# Designing a minibinder for a Nitrospira ferritin-like protein

The target is a ferritin-like domain-containing protein from Nitrospira, or possibly one domain of it.

Target sequence: MQVLRAKLPASSDEHAIRRRSQAYFACLGRAETVAHHFGQIAQLDSAVCAIMWCMQHSAVGGNSMIGRLVERIRQDEARHVSISRQHAFALGLSRDDYSRLGELVRGGLTRMLENVADSFEDIGIDAGLLFARIKRGAL

Starting binder: MSFSEYKEDFSEALWEFVQKLIKFVIELIKNSDLSEKKKKRIASLLLLLISIIEGLFKLVKSSS

Computed backbone of the complex, before any changes:
Amino acid sequence: MQVLRAKLPASSDEHAIRRRSQAYFACLGRAETVAHHFGQIAQLDSAVCAIMWCMQHSAVGGNSMIGRLVERIRQDEARHVSISRQHAFALGLSRDDYSRLGELVRGGLTRMLENVADSFEDIGIDAGLLFARIKRGAL
Amino acid sequence: MSFSEYKEDFSEALWEFVQKLIKFVIELIKNSDLSEKKKKRIASLLLLLISIIEGLFKLVKSSS
């Protein structure tokens, strides 16, 4: 991960981005139970799938290399979501708890991504469509 | 699938995605008329996406 960061163009907001993401994941890391922990992972994976769907259906997704990679990852993420969700339910997480976790996980992620909404638009991703898909919860 | 297999499978796929996404966006920036302001905003987007994926990795690993 750190090697890839070094290859990026300079960012004016690097410290703020790191601070926001660290706070978000610290909050997720305080899950009440192991069942809640797996539920959070499933919900976050589902949100990642929504991001990948938007990238596939944007100007970025017109690149055949990215398009093939996104399709592979969507298949893998769907399986990973199912595994994490099934684990959470087997450990006693209710559907209501799973839904509430989703609201927290997807809401927090959306608030972080709103800070870079213009950047999504810069690469041809409709930020409004992206946020709507994340909030809806694909799975 | 065992949880150990799940962790390994998950990490490989996301890592490959992150690498290819960053390479693609770097090429897009190089071949475009984008202003330096827009290039810096796109870098901020990529940094945030990397941080999200890194955080997800840490969550998955902390469950063992």

All structures and binding changes described here are computed, not measured.

## Helix 1 and its neighbours on helix 2

What does A13L do in the binder's first helix?

Prediction: It ranks about level with the parent, the best design so far. Alanine only grazes the target's I73 and D76, while leucine rests against D76. A greasy side chain probably gains little from an acidic partner.

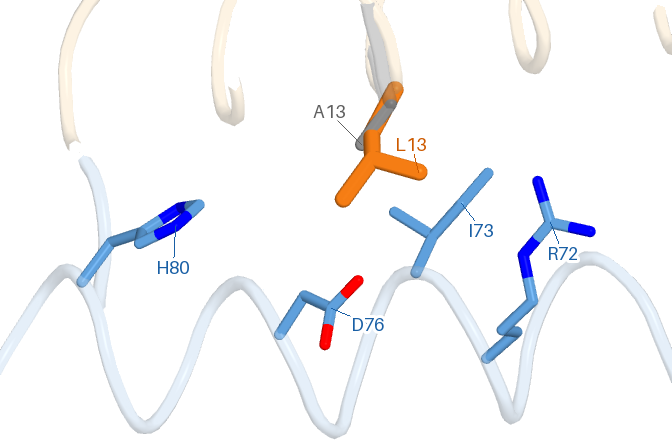
A13L near target R72, I73, D76 and H80, with the old side chain gray, the new one orange and target residues blue. In every panel, a dashed line is a polar contact in that particular model; a bond that most other predictions lack is treated as absent in the text.

How does F17Y+I52K fare, with one replacement in each helix?

Prediction: The variant ranks far worse and cannot be placed reliably on the target. In the parent, F17 sits against the target's M52, L69, V70 and I73, and I52 against its L109. Adding a hydroxyl or a charge to these nonpolar patches could be costly, but either replacement may be responsible.

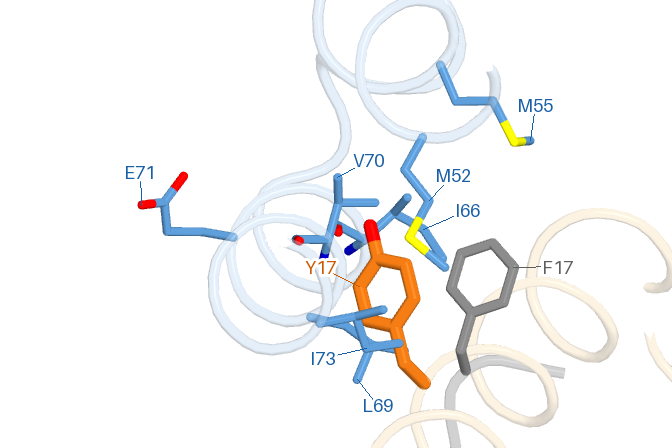
F17Y laid onto the earlier design's pose, with target M52, M55, I66, L69, V70, E71 and I73.

What about L28R+A43L?

Prediction: The ranking hardly moves. The binder's L28 only brushes target I123, and arginine finds no lasting partner. Leucine at 43 leans on the target's loop residue P9, just as alanine does, so its extra bulk appears to add little.

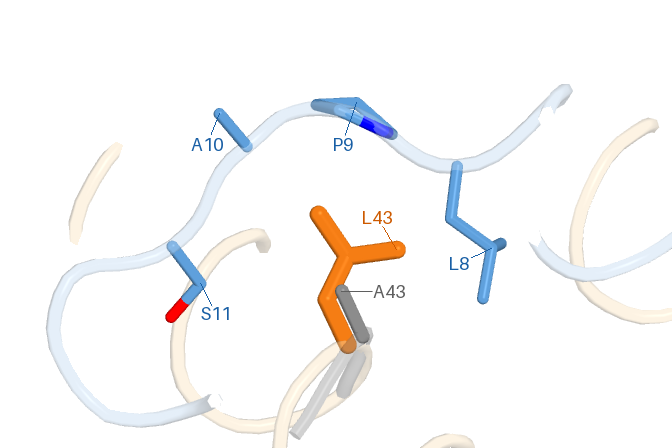
A43L beside target L8, P9, A10 and S11.

What happens with E12W+R41N?

Prediction: It ranks much like the parent. Neither glutamate nor tryptophan at 12 holds a contact with the target. Asparagine at 41 gives up arginine's salt bridge to target D122 but keeps the backbone hydrogen bond to target S119, suggesting that this bridge is dispensable.

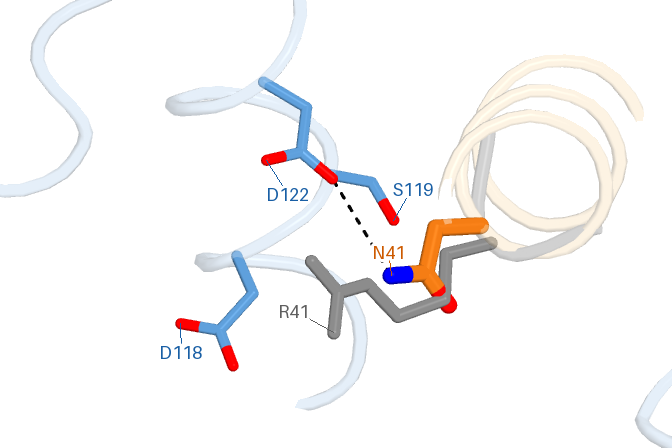
R41N with target D118, S119 and D122.

And if the variant is A13L+V60A?

Prediction: There is no real change in rank. This time leucine at 13 settles against the target's I73, while shortening the binder's V60 leaves only a faint touch on target I41. Since A13L alone is also neutral, neither contact seems decisive.

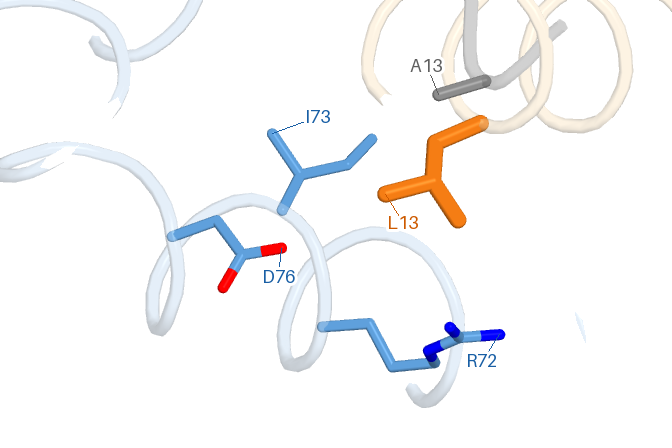
A13L with target R72, I73 and D76.

## The binder's N-terminal turns and the face of helix 2

What follows from Y6Q+F10L, early in helix 1?

Prediction: This variant ranks better and becomes the parent. Y6 hydrogen-bonds to the target's D45 and lies against its H80 and I83, whereas glutamine just skims I83. At 10, phenylalanine meets target D45 and H80, and leucine meets E77 and H80.

Elsewhere, the binder's F3, L14 and F17 pick up target H80, I73 and M55, respectively. Removing two bulky rings may let the helix seat more closely, though the credit belongs to the pair.

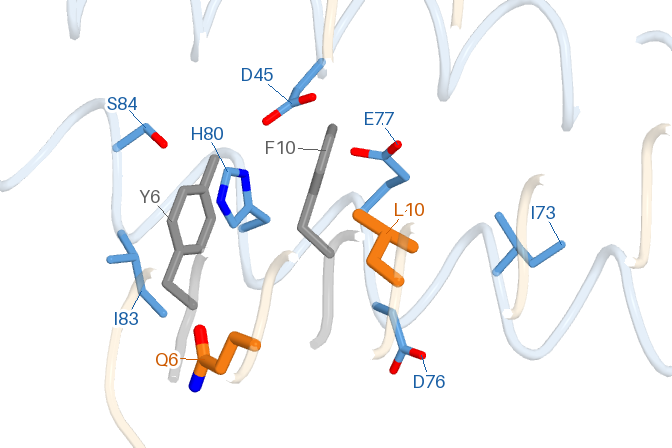
Y6Q+F10L among target D45, I73, D76, E77, H80, I83 and S84.

How does the binder respond to L56K, late in helix 2?

Prediction: It ranks worse. Lysine keeps leucine's contacts with target L44 and D45 and adds salt bridges to D45 and E77. Those may not repay the cost of partly burying a charge. Farther away, the binder's K38 and R41 lose their bridges to target D122 and D13.

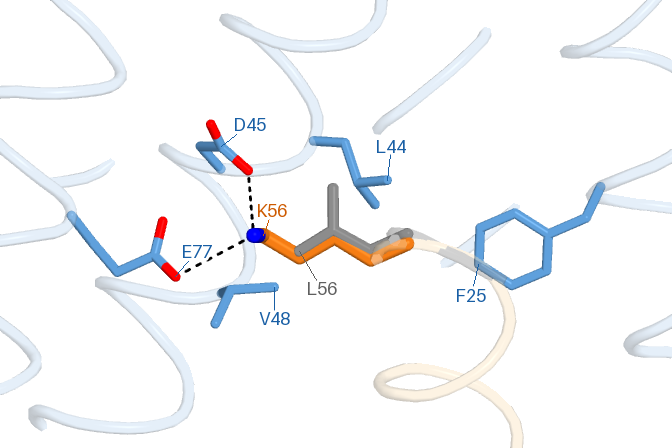
L56K with target F25, L44, D45, V48 and E77.

What is the effect of S44K+L48A on the same helix?

Prediction: The pair ranks worse than the parent. S44 hydrogen-bonds to the target's S11 and D13; lysine instead forms a salt bridge with D13, bonds to the backbone of N115 and lies along I17 and V116. L48 rests against target I17, M112 and L113, but alanine reaches only V116. Lost hydrophobic packing is a plausible cause, although crowding at 44 could contribute.

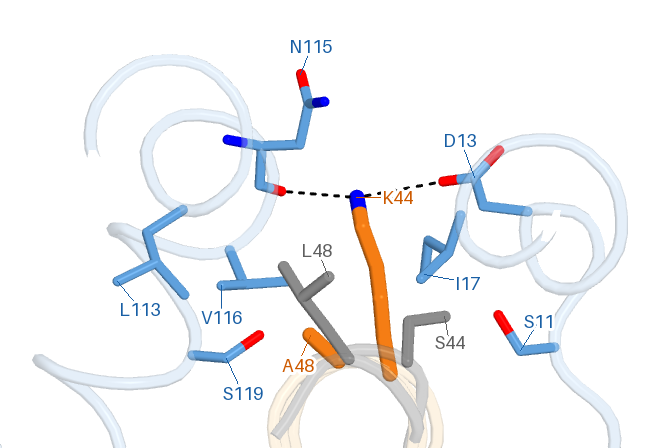
S44K+L48A with target S11, D13, I17, L113, N115, V116 and S119.

## Along helix 1

Where does L14K+I26W land?

Prediction: It ranks roughly even with the parent. Position 14 trades leucine's contact with target I73 for a salt bridge to E77. Tryptophan at 26 lies against the target's L8 and P9, where isoleucine hardly reaches the loop. Gains and losses may cancel, or both may be small.

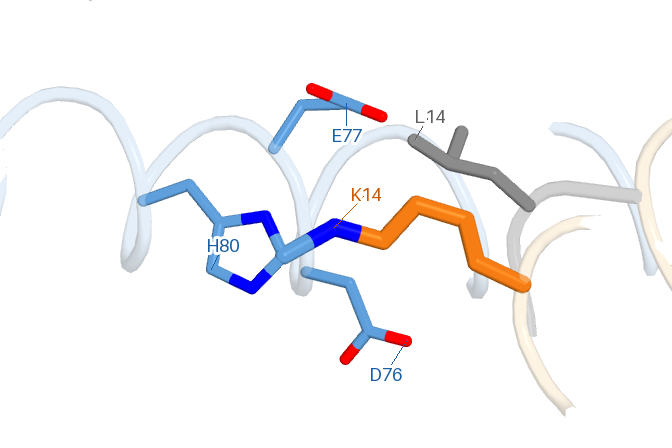
L14K with target D76, E77 and H80, the old binder laid onto the new pose.

What does the branched side chain of A13I do?

Prediction: The rank stays about the same. Alanine already meets target I73 in this parent, and isoleucine adds no new partner. As with leucine, more bulk here seems tolerated but unrewarded.

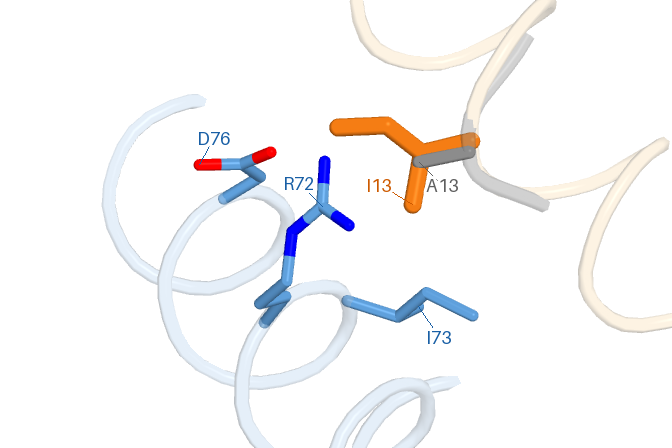
A13I beside target R72, I73 and D76.

What comes of the charge reversal K7E?

Prediction: The variant ranks better and is carried forward. Lysine has no stable target contact, and glutamate only grazes target H80, while the binder's L10 gains a contact with target D76. These small shifts do not clearly explain the improvement.

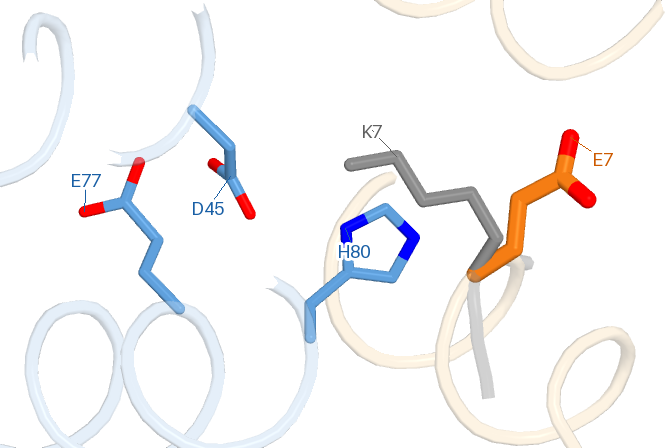
K7E near target D45, E77 and H80.

## Around the start of helix 2 and the target's N-terminal loop

How does D9R+S44Q compare with the parent?

Prediction: It ranks far worse, and no dependable bound arrangement emerges. The parent's D9 lies at the fringe of target R72, so arginine there could be repelled. Glutamine replaces the small serine that bonds to target S11 and D13. Both variants that enlarge 44 rank worse, hinting at limited room, but each carries a second replacement.

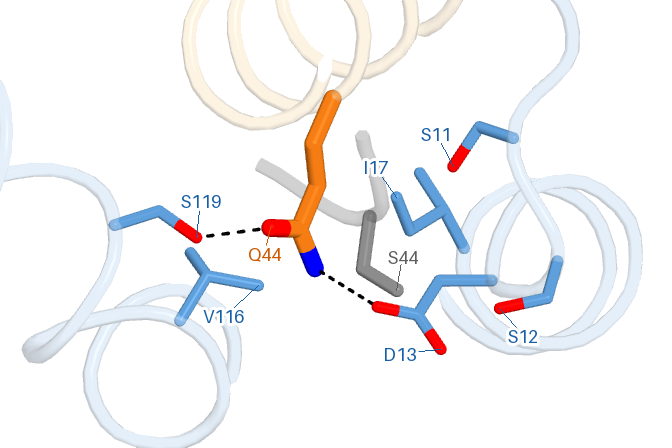
S44Q with target S11, S12, D13, I17, V116 and S119.

What do K38R+K40D do at the start of helix 2?

Prediction: Together they rank better, giving a new parent. Arginine at 38 preserves lysine's salt bridge to target D122. K40 merely rests on target S12, whereas aspartate also meets S11 and hydrogen-bonds to S12, including its backbone. This closer hold on the loop may outweigh the like charge of nearby target D13, though neither replacement is tested alone.

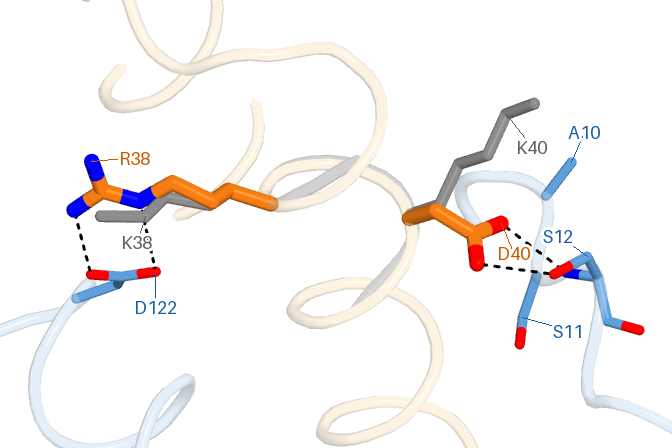
K38R+K40D with target A10, S11, S12 and D122.

What happens when I42Y puts a ring on helix 2?

Prediction: It ranks far worse. Isoleucine fits against the target's S119, D122 and I123, and tyrosine retains only the last two. Distant contacts go too, including binder F3 with target H80 and binder A13 with target I73. The ring may be too large for this spot, shifting the whole binder.

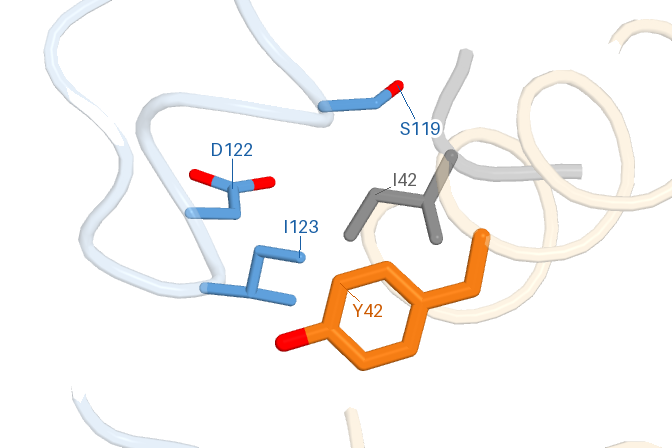
I42Y against target S119, D122 and I123.

How about D40N+L48E?

Prediction: This variant ranks far worse than the parent. Asparagine at 40 keeps the hydrogen bonds to target S12 and sheds the like charge near target D13. Glutamate at 48 gains a salt bridge to target R20, but loses L113 and sits among the target's nonpolar I17, M112 and V116. That misplaced charge is the likelier cause, consistent with the earlier variant lacking L48, though the effects are not separated.

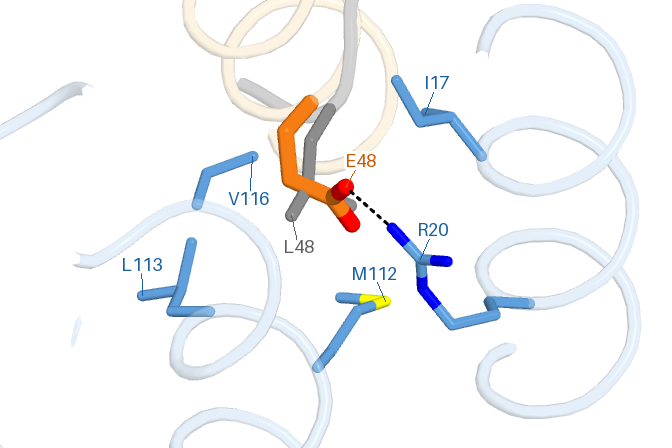
L48E with target I17, R20, M112, L113 and V116.

## The two ends of helix 1

What results from F3Y+E7S?

Prediction: The pair ranks better and is kept. Tyrosine at 3 retains phenylalanine's contacts with target F38, H80 and I83, extends to S84 and H87, and hydrogen-bonds to S84. Serine at 7 hydrogen-bonds to target H80, which glutamate only brushes. Both hydroxyls find partners, so either or both may account for the gain.

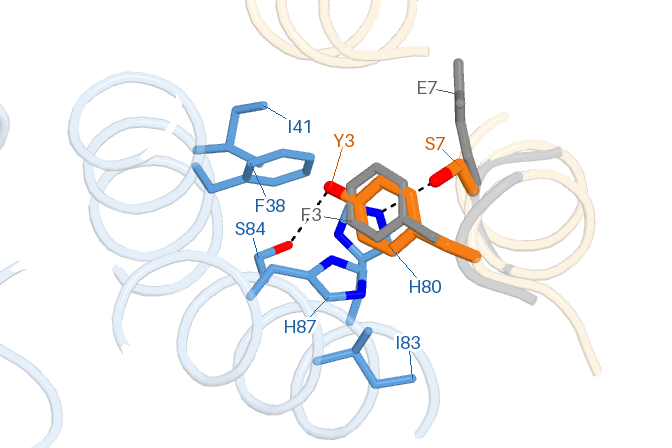
F3Y+E7S with target F38, I41, H80, I83, S84 and H87.

What does I22E do farther along the helix?

Prediction: It ranks about the same, so the parent stays. Isoleucine touches the target's L4 and L8, and glutamate keeps only L8. This contact with the target's N-terminal segment apparently matters little.

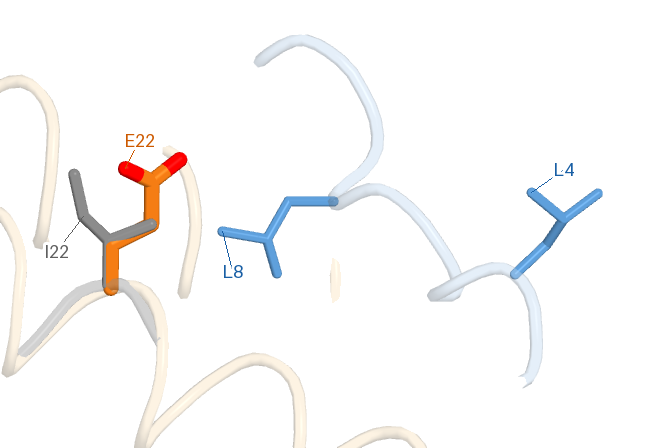
I22E beside target L4 and L8.

## The overall best design

The best design carries F3Y+Y6Q+K7S+F10L+K38R+K40D. It ranks far better than the starting binder, and its interface is predicted with confidence.

Its sequence: MSYSEQSEDLSEALWEFVQKLIKFVIELIKNSDLSEKRKDRIASLLLLLISIIEGLFKLVKSSS

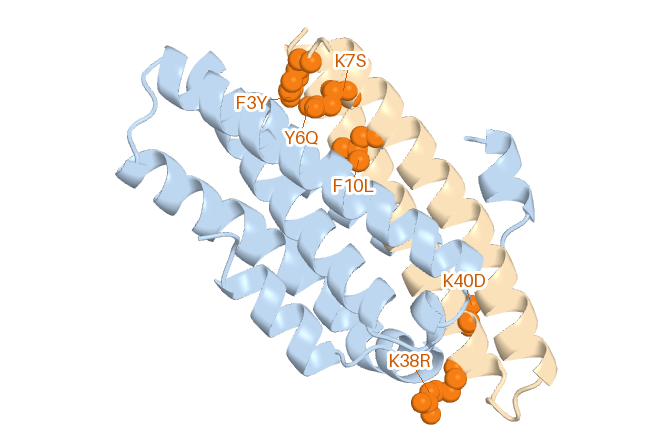
The whole final complex, with the target pale blue, the binder pale orange and side chains that differ from the start as orange spheres.

## What the target wants from a binder

The predictions favor nonpolar side chains through the middle of the interface. On helix 1, the binder's F17 covers the target patch around M52, M55, L69, V70 and I73. On helix 2, I42 and L45 meet target I123, L48 and I52 meet the patch around L113, L56 meets L44, and L59 meets F25, L28 and H37. Single replacements support keeping I42 and L56; the case for F17, L48 and I52 rests on paired ones, and L45 and L59 are untested.

At the edges, the predictions favor well-placed hydrogen bonds. Binder Y3 and S7 pair with target S84 and H80, alongside Q6 and L10 in place of larger rings. Binder D40 and S44 hold the target's S11–S12 loop, and R38 pairs with target D122. Positions 12, 13, 22, 26, 28 and 60 appear forgiving.

The predictions argue against a bulky ring at 42 and a lysine at 56, and, less directly, against enlarging 44, shrinking or charging 48, or making 17 and 52 more polar. A new salt bridge is not enough to improve predicted binding: every variant here that swaps a leucine for one ranks no better than its parent.